# Fitting a nanobody to a CHAD domain-containing protein

The surface this nanobody covers is made of two helical stretches and a short loop, with hydrophobic side chains set among charged ones. It belongs to a CHAD domain-containing protein from the Terrabacteria group, and the sequence used may be just one domain.

Target: MREREFENYLLEDENIVSKVKAVRSRVNKARMIERHFDTSLDYIVSDDKRMYESLLKIKTEMNDVNGNISNALRKYYHFANNKIFPTLGAYIDNLE

Starting nanobody: EVQLVESGGGLVQAGGSLRLSCVASGISIRDLIMAWYRQPPGNERDWVATIYYRTTLYADSVKGRFTVSRDNAKNTLYLQMNSLEPEDTATYYCWDYDNNIWGQGTLVTVSS

In silico complex, binder last:
Amino acid sequence: MREREFENYLLEDENIVSKVKAVRSRVNKARMIERHFDTSLDYIVSDDKRMYESLLKIKTEMNDVNGNISNALRKYYHFANNKIFPTLGAYIDNLE
Amino acid sequence: EVQLVESGGGLVQAGGSLRLSCVASGISIRDLIMAWYRQPPGNERDWVATIYYRTTLYADSVKGRFTVSRDNAKNTLYLQMNSLEPEDTATYYCWDYDNNIWGQGTLVTVSS
Repeated sequence: MREREFENYLLEDENIVSKVKAVRSRVNKARMIERHFDTSLDYIVSDDKRMYESLLKIKTEMNDVNGNISNALRKYYHFANNKIFPTLGAYIDNLE
Repeated sequence: EVQLVESGGGLVQAGGSLRLSCVASGISIRDLIMAWYRQPPGNERDWVATIYYRTTLYADSVKGRFTVSRDNAKNTLYLQMNSLEPEDTATYYCWDYDNNIWGQGTLVTVSS
């Protein structure tokens, strides 16, 4: 993960009264994903199929019922690709 | 009221096969993210498999041996377990991720 660059992206992207706490929380969740899958977020977000499957794994394998872990990966995708990854339903519909 | 009811567990010898069923009521499973988890005796629940439409995902420990599937007409989720090992001994749960609802579990015991 390009951690320092991602941290700067989060500081600019968010309208936060306590920016340091919110940025640390998202960076920590991004690290959790890299530890859990033993891979770089750069590898995950570089391929849309891999991104889709990783979001599904985060939801079910990491028990991400609140969406906080998934959101960290979605923010990293936007940081890395300058575009927003679609919802899982929209992604599947576009594969038809 | 949404309910998930697992069945098909039992005692089986190593190398054997079982098929687990999870019958849903009160909701259609067609568009849901559904998963199988297992809890070995004295351990935490471990993820086994996920299904979402035509996408299936598996834990490394079960790849090639287990297959998750569903029958939308019967509103039922399945887990086909082949080449069972004693390490597969656990209570198996189905999980509706979207509504955060768990079944009661079905016990699978694999003897050596």

All structures and outcomes here come from computation, and none from experiment. Numbering runs sequentially along each chain, without an antibody numbering scheme.

On the target, one helical stretch runs from Y52 to E61, the loop carries N63 to V65, and the other stretch holds L88 to L95, followed by E96. Each variant mutates the incumbent, meaning the best design so far. Mutations always refer to the nanobody, and since both chains start with a Y52, it pays to watch which is which.

## 1. Y97R

Q: Y97 in CDR3 lies against target K59, T60, D64 and V65 and hydrogen-bonds to the D64 backbone. Is Y97R predicted to bind more weakly than the incumbent, or more strongly?

A: Much more weakly, by prediction. No reliable binding pose emerges. In this setting, a flexible, charged chain seems unable to stand in for the ring.

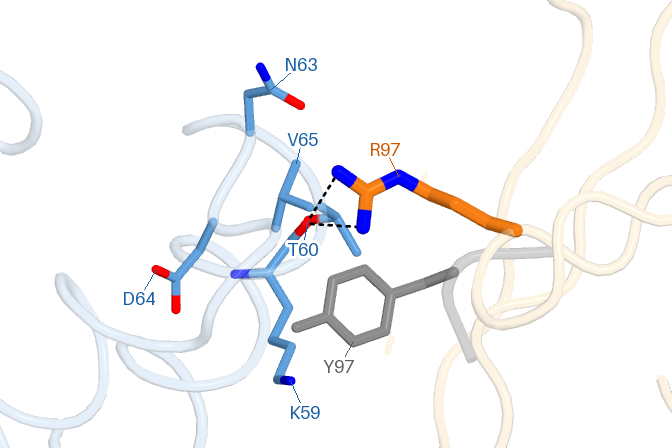
Y97R beside target K59, T60, D64 and V65, with the old side chain gray, the new one orange and the target's residues blue. The close-ups each come from a single predicted structure, whose polar contacts are dashed; only those that persist from model to model count as bonds in the text.

## 2. T55I

Q: T55 in CDR2 hydrogen-bonds to target Y52 and touches both it and L56. If I introduce T55I, does predicted binding go down?

A: Yes, it drops sharply, and the nanobody cannot be placed with confidence. Isoleucine is larger and has no hydroxyl, so crowding or the missing hydrogen bond could be responsible.

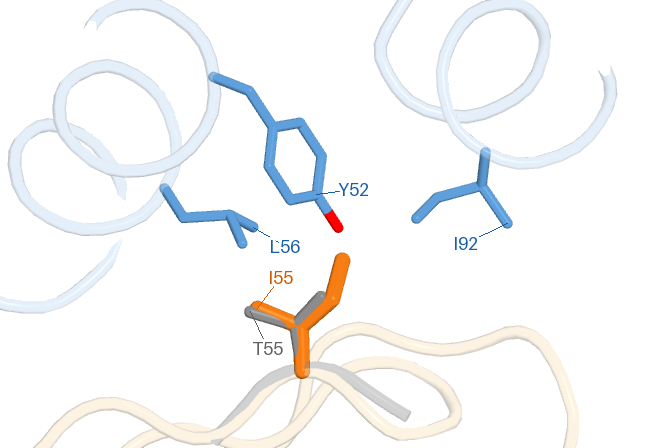
T55I laid onto the earlier design's pose, near target Y52, L56 and I92.

## 3. Y53R

Q: Y53 in CDR2 rests on target I92. Is Y53R likely to strengthen predicted binding?

A: Yes, likely, and it becomes the incumbent. R53 forms a salt bridge with target D93, while its neighbor R54 now reaches target I92 and pairs with E96. Positive charge appears to suit this acidic end of the target.

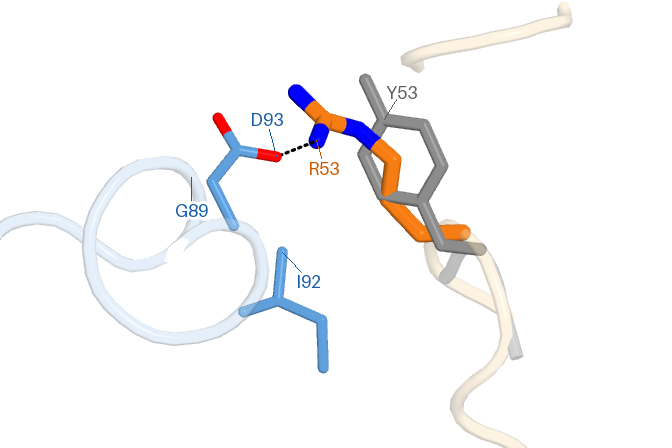
Y53R with target G89, I92 and D93.

## 4. L57Y

Q: L57 in CDR2 sits against target E53, L56 and K57. Would L57Y be expected to bind better or worse than the incumbent?

A: Far worse, by prediction. The tyrosine keeps target L56 and K57 but loses E53. Framework Y37 also loses its contact with target T60 and its bond to the E61 backbone, suggesting that the bulkier ring shifts how the nanobody sits.

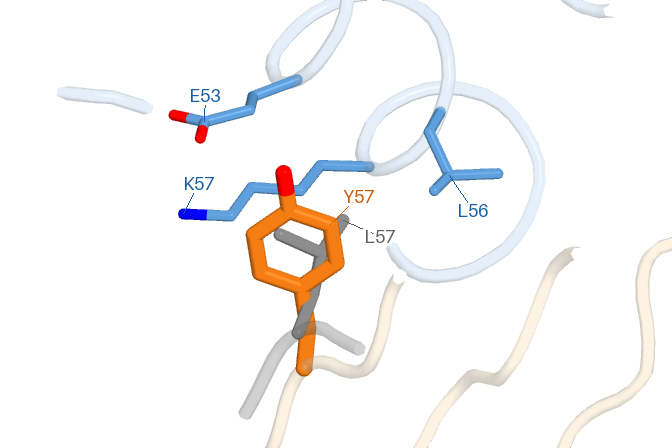
L57Y with target E53, L56 and K57.

## 5. I33V, T55S and Y97S

Q: I33 in CDR1 touches target L56 and K59, T55 meets target Y52 and L56, and Y97 spans target K59, T60, D64 and V65. Would shrinking all three, with I33V, T55S and Y97S, weaken or strengthen modelled binding?

A: Weaken it, most likely. V33 keeps its partners and S55 keeps the hydrogen bond, but S55 loses target L56 and S97 reaches only K59. Nanobody D98 gains a salt bridge to target K59 and N100 touches V65, while R54 lets go of E96. Reduced packing may explain the decline, though no single mutation can be blamed.

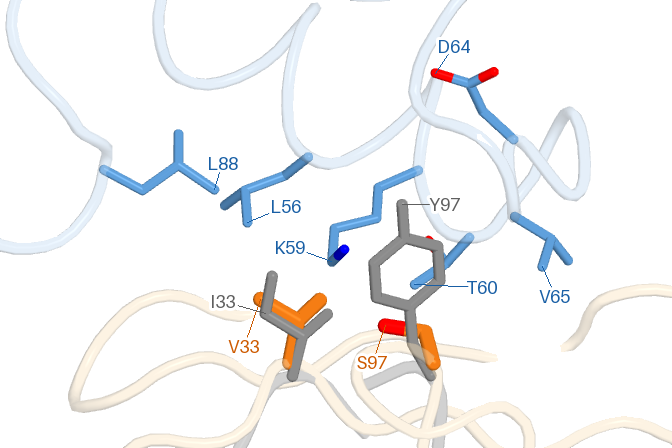
I33V and Y97S with target L56, K59, T60, D64 and V65.

## 6. T50P, Y52F and Y97V

Q: In CDR2, T50 hydrogen-bonds to target T60, and nanobody Y52 touches target Y52, L56 and L88 while bonding to the G89 backbone. Y97 reaches the target's loop. If I introduce T50P, Y52F and Y97V, does computed binding go down?

A: Yes, the prediction falls steeply, with no dependable pose. Each mutation removes a hydroxyl, and proline also constrains the backbone, so there are several possible causes.

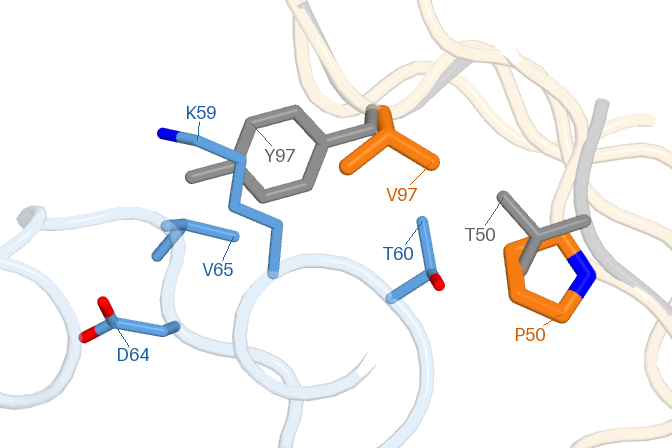
Y97V and T50P laid onto the earlier design's pose, near target K59, T60, D64 and V65.

## 7. I33Y, Y52F and Y97R

Q: I33 and nanobody Y52 share target L56, while Y97 covers target K59, T60, D64 and V65. Are I33Y, Y52F and Y97R together expected to strengthen binding?

A: No, they probably weaken it greatly, and the docking is uncertain. Y97R has already fared badly alone, so this says little about the other two mutations.

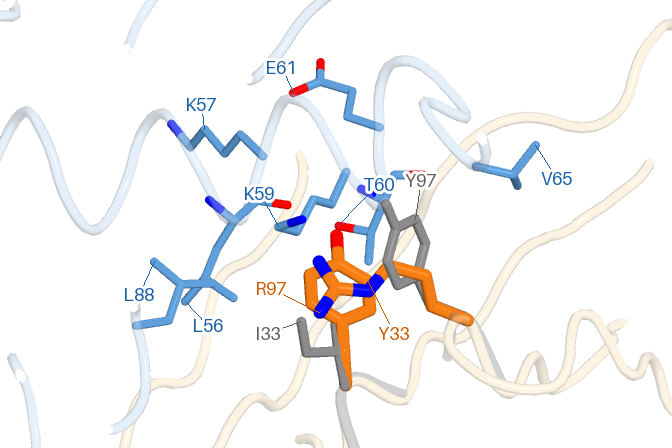
Y97R and I33Y laid onto the earlier design's pose, near target L56, K59, T60 and V65.

## 8. R54Y

Q: R54 in CDR2 touches target I92, bonds to its backbone and forms a salt bridge with E96. Would R54Y be expected to bind better or worse?

A: Neither; predicted binding is about the same, and the incumbent stays. Y54 keeps only the contact with target I92, while Y97 gains a hydrogen bond to target K59. The E96 salt bridge looks dispensable.

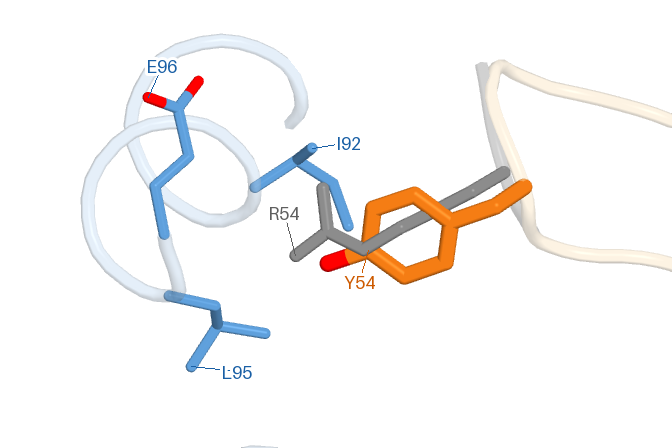
R54Y with target I92, L95 and E96.

## 9. I33Y, T55Q and L57V

Q: I33, T55 and L57 all touch target L56, with K59, Y52 and E53 among their other target partners. Would I33Y, T55Q and L57V together make predicted binding weaker or stronger?

A: Much weaker, most likely. The complex has no convincing arrangement. Reshaping three side chains around one leucine may spoil the fit, but their effects cannot be separated.

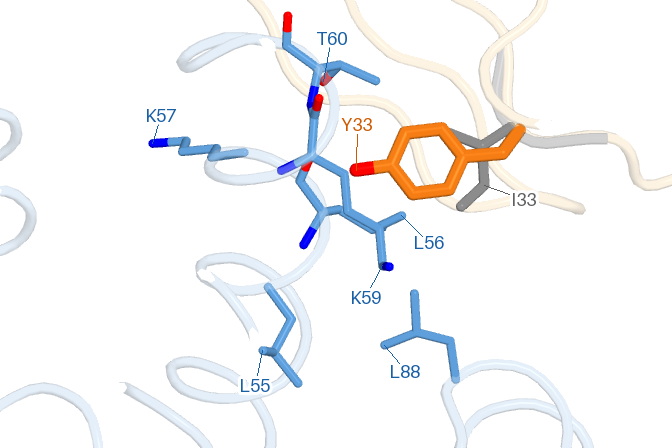
I33Y laid onto the earlier design's pose, near target L56, K59, T60 and L88.

## 10. R54G

Q: R54 engages target I92 and E96. If I introduce R54G, does predicted binding go down?

A: Yes, it drops. Glycine makes no lasting contact with the target, although Y97 again bonds to target K59. Since tyrosine is tolerated here, covering target I92 may matter more than charge. Glycine may also loosen CDR2.

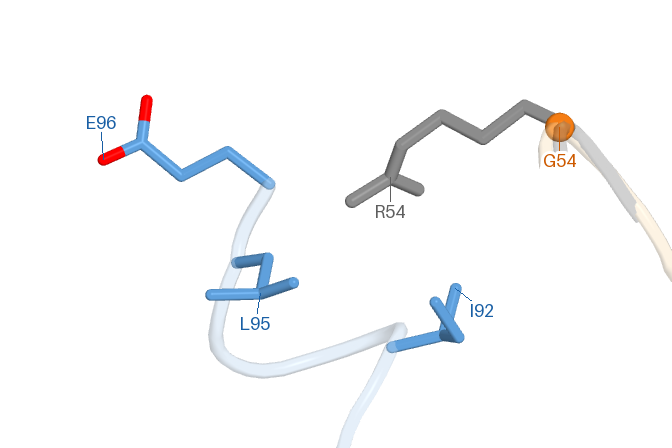
R54G with target I92, L95 and E96.

## 11. A35S, R53Y and Y97F

Q: A35 in CDR1 touches target T60, R53 pairs with target D93, and Y97 bonds to the target's D64 backbone. Are A35S, R53Y and Y97F likely to strengthen modelled binding?

A: No, they probably weaken it severely, leaving no trustworthy pose. R53Y undoes the earlier gain, and the extra hydroxyl at 35 or the missing one at 97 could add to the cost.

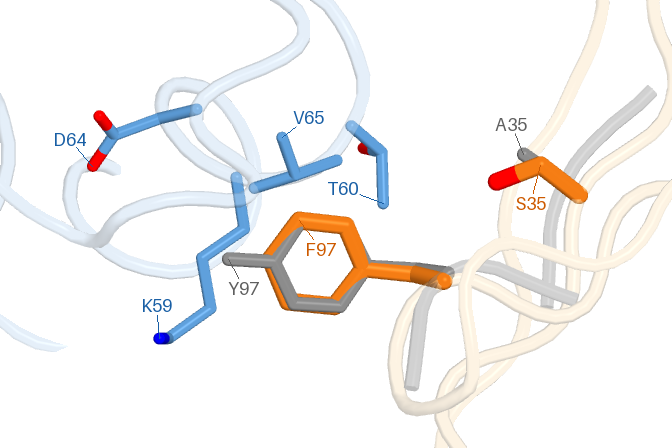
Y97F and A35S with target K59, T60, D64 and V65.

## 12. Y52H, W95L and Y97R

Q: Nanobody Y52 touches target Y52, L56 and L88 and bonds to the G89 backbone. In CDR3, W95 lies on target T60, N63 and V65, and Y97 on K59, T60, D64 and V65. Would a variant with Y52H, W95L and Y97R be expected to bind better or worse?

A: Better, by prediction, and all three carry forward in the new incumbent. H52 keeps the packing and trades the G89 bond for one to target Y52. R97 lies along target K59 and T60, hydrogen-bonding to the K59 backbone and to N63. L95 has no persistent target contact, and Y37 loses its packing against target T60 and its bond to the E61 backbone.

The same arginine fares badly in variants 1 and 7, both of which retain W95. Removing the tryptophan may open a route to target N63, but H52 arrives too, so the credit belongs to the set.

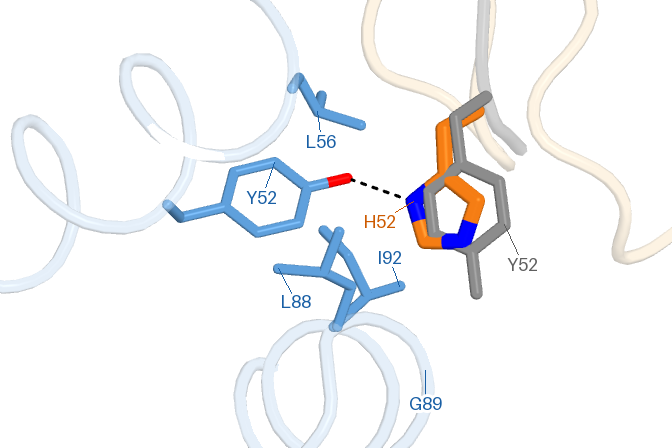
Y52H with target Y52, L56, L88 and G89.

## 13. R53Y, R54L and R97N

Q: R53 now touches target I92 as well as pairing with D93, R54 holds I92, and R97 meets target K59, T60 and N63. Would R53Y, R54L and R97N make computed binding weaker or stronger?

A: Far weaker, most likely. Y53 keeps only target I92, L54 makes no stable contact, and N97 touches only T60. Nanobody L57 gains target K57, but T55 loses its bond to target Y52. The combined loss of polar links is a plausible cause.

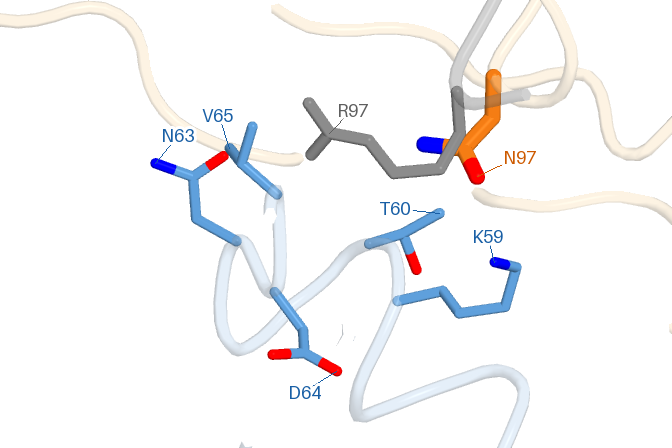
R97N with target K59, T60 and N63.

## 14. I33S

Q: I33 sits against target L56 and K59. If I introduce I33S, does predicted binding go down?

A: Yes, by a lot, and no clear binding mode remains. Small, polar serine probably cannot cover the leucine and the hydrocarbon stem of the lysine.

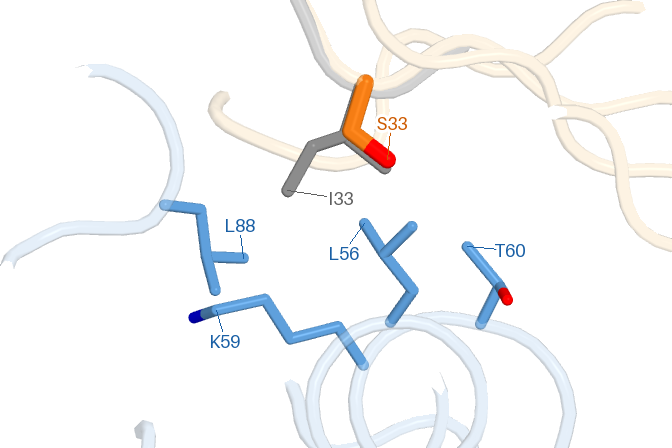
I33S laid onto the earlier design's pose, near target L56, K59 and T60.

## 15. I33L

Q: Starting again from I33 against target L56 and K59, is I33L expected to strengthen binding?

A: No, it is probably neutral, so I33 stays. Leucine keeps both partners and adds target T60, while R97 loses T60 and R54 loses its bond to the target's I92 backbone. A similarly sized hydrophobic side chain seems to serve equally well.

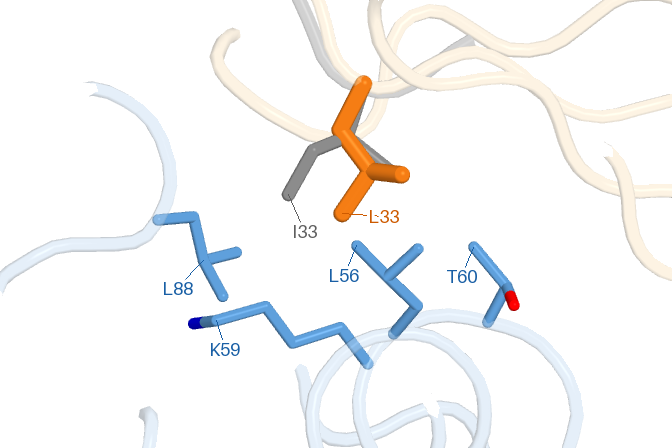
I33L with target L56, K59 and T60.

## 16. R53M

Q: R53 touches target I92 and forms a salt bridge with D93. Would R53M be expected to bind better or worse?

A: Worse, by prediction. Methionine still touches target I92 but cannot make the salt bridge, and R54 loses its hold on I92. As in variant 3, arginine at 53 seems both to supply a charge pair and to position its neighbor.

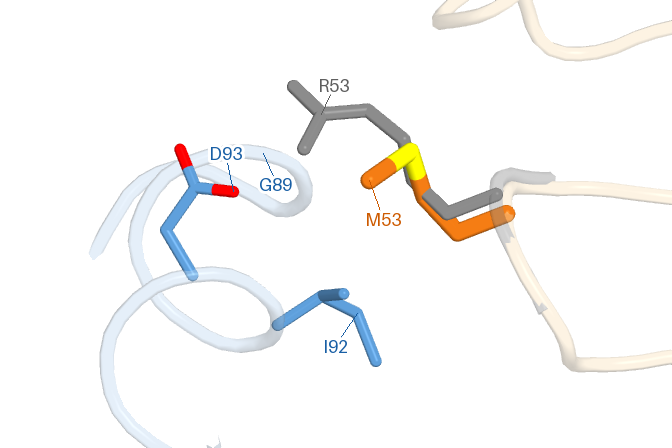
R53M with target G89, I92 and D93.

## 17. I33D

Q: I33 has target L56 on one hand and the positively charged K59 on the other. Is I33D predicted to bind more weakly or more strongly?

A: Much more weakly, by prediction, with no credible pose. Any attraction to the lysine is probably outweighed by losing hydrophobic cover and placing a charge beside the leucine.

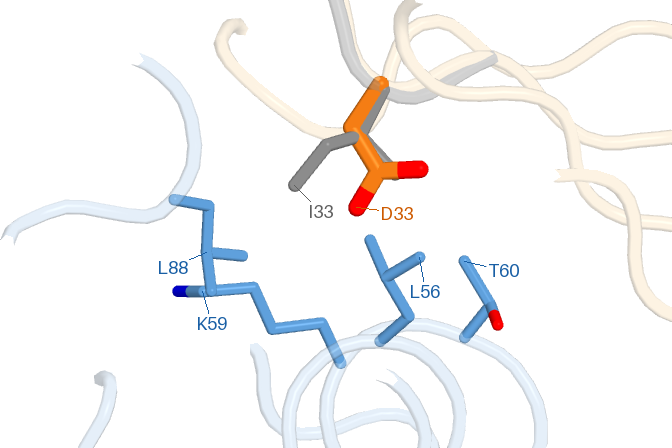
I33D laid onto the earlier design's pose, near target L56, K59 and T60.

## 18. I33D, R54Q and R97P

Q: I33 contacts target L56 and K59, R54 holds target I92, and R97 bonds to target K59 and N63. If I introduce I33D, R54Q and R97P, does predicted binding go down?

A: Yes, heavily, and the nanobody's placement is unresolved. I33D does this alone, so the most we can say of the others is that they do not rescue it.

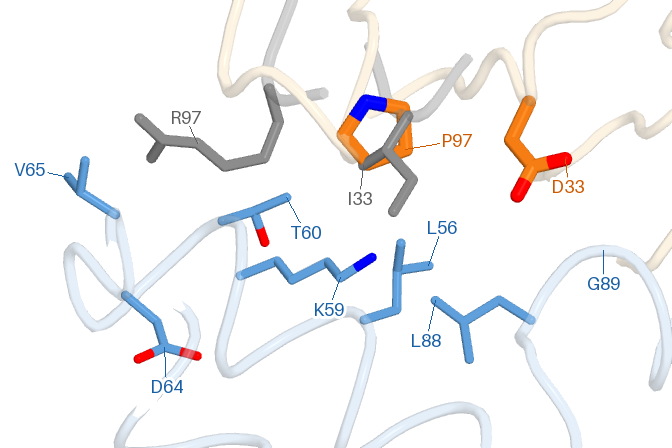
R97P and I33D with target L56, K59, T60, D64 and V65.

## 19. R97Y

Q: R97 lies along target K59 and T60, bonding to the K59 backbone and N63. Is restoring the original tyrosine with R97Y likely to strengthen predicted binding?

A: No, it probably weakens it greatly. Y97 touches target K59 and T60 and regains the D64 backbone bond, and nanobody L57 picks up target K57. The arginine's hydrogen bonds are gone, however, and V65 is not recovered. This mirrors variant 1: the preferred residue at 97 apparently depends on position 52, position 95 or both.

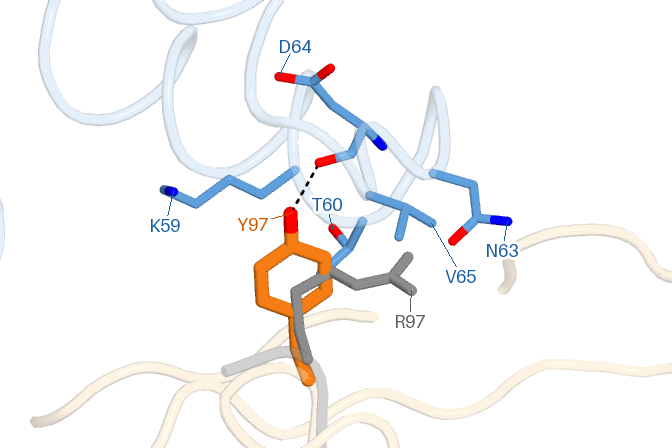
R97Y with target K59, T60, N63 and D64.

## What this target wants

The best design is variant 12, carrying Y52H, Y53R, W95L and Y97R. It has a confidently modelled interface and is predicted to bind far better than the starting nanobody.

Final nanobody: EVQLVESGGGLVQAGGSLRLSCVASGISIRDLIMAWYRQPPGNERDWVATIHRRTTLYADSVKGRFTVSRDNAKNTLYLQMNSLEPEDTATYYCLDRDNNIWGQGTLVTVSS

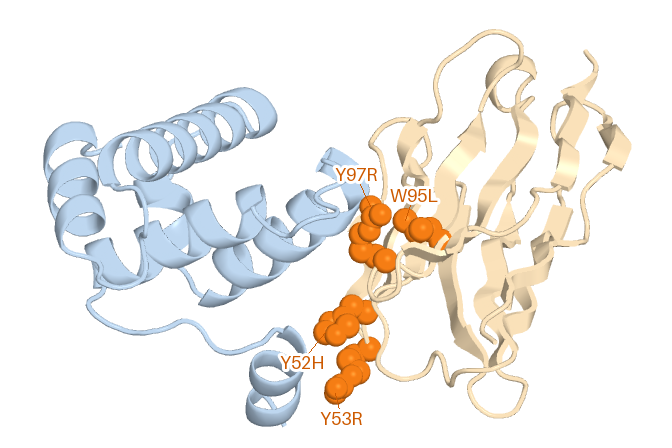
The final complex, with the target pale blue, the nanobody pale orange and the side chains that differ from the start as orange spheres.

Around target L56, the predictions favor a close hydrophobic fit. That means isoleucine or leucine at nanobody position 33, threonine at 55 to bond with target Y52, and leucine at 57. Target T60 is held by nanobody A35, Y37, W47 and T50, though none of these is tested alone.

At the acidic end, the predictions favor arginine at 53 to pair with target D93, and a side chain at 54 that covers target I92, such as arginine or tyrosine. Near the target's loop they favor R97, bonding to K59 and N63, in company with nanobody H52 and L95. Tyrosine is preferred at 97 when the nanobody has Y52 and W95, so these positions are best chosen together.

The changes to avoid, by these predictions, are serine or aspartate at 33, isoleucine at 55, tyrosine at 57, glycine at 54, and giving up the positive charge at 53.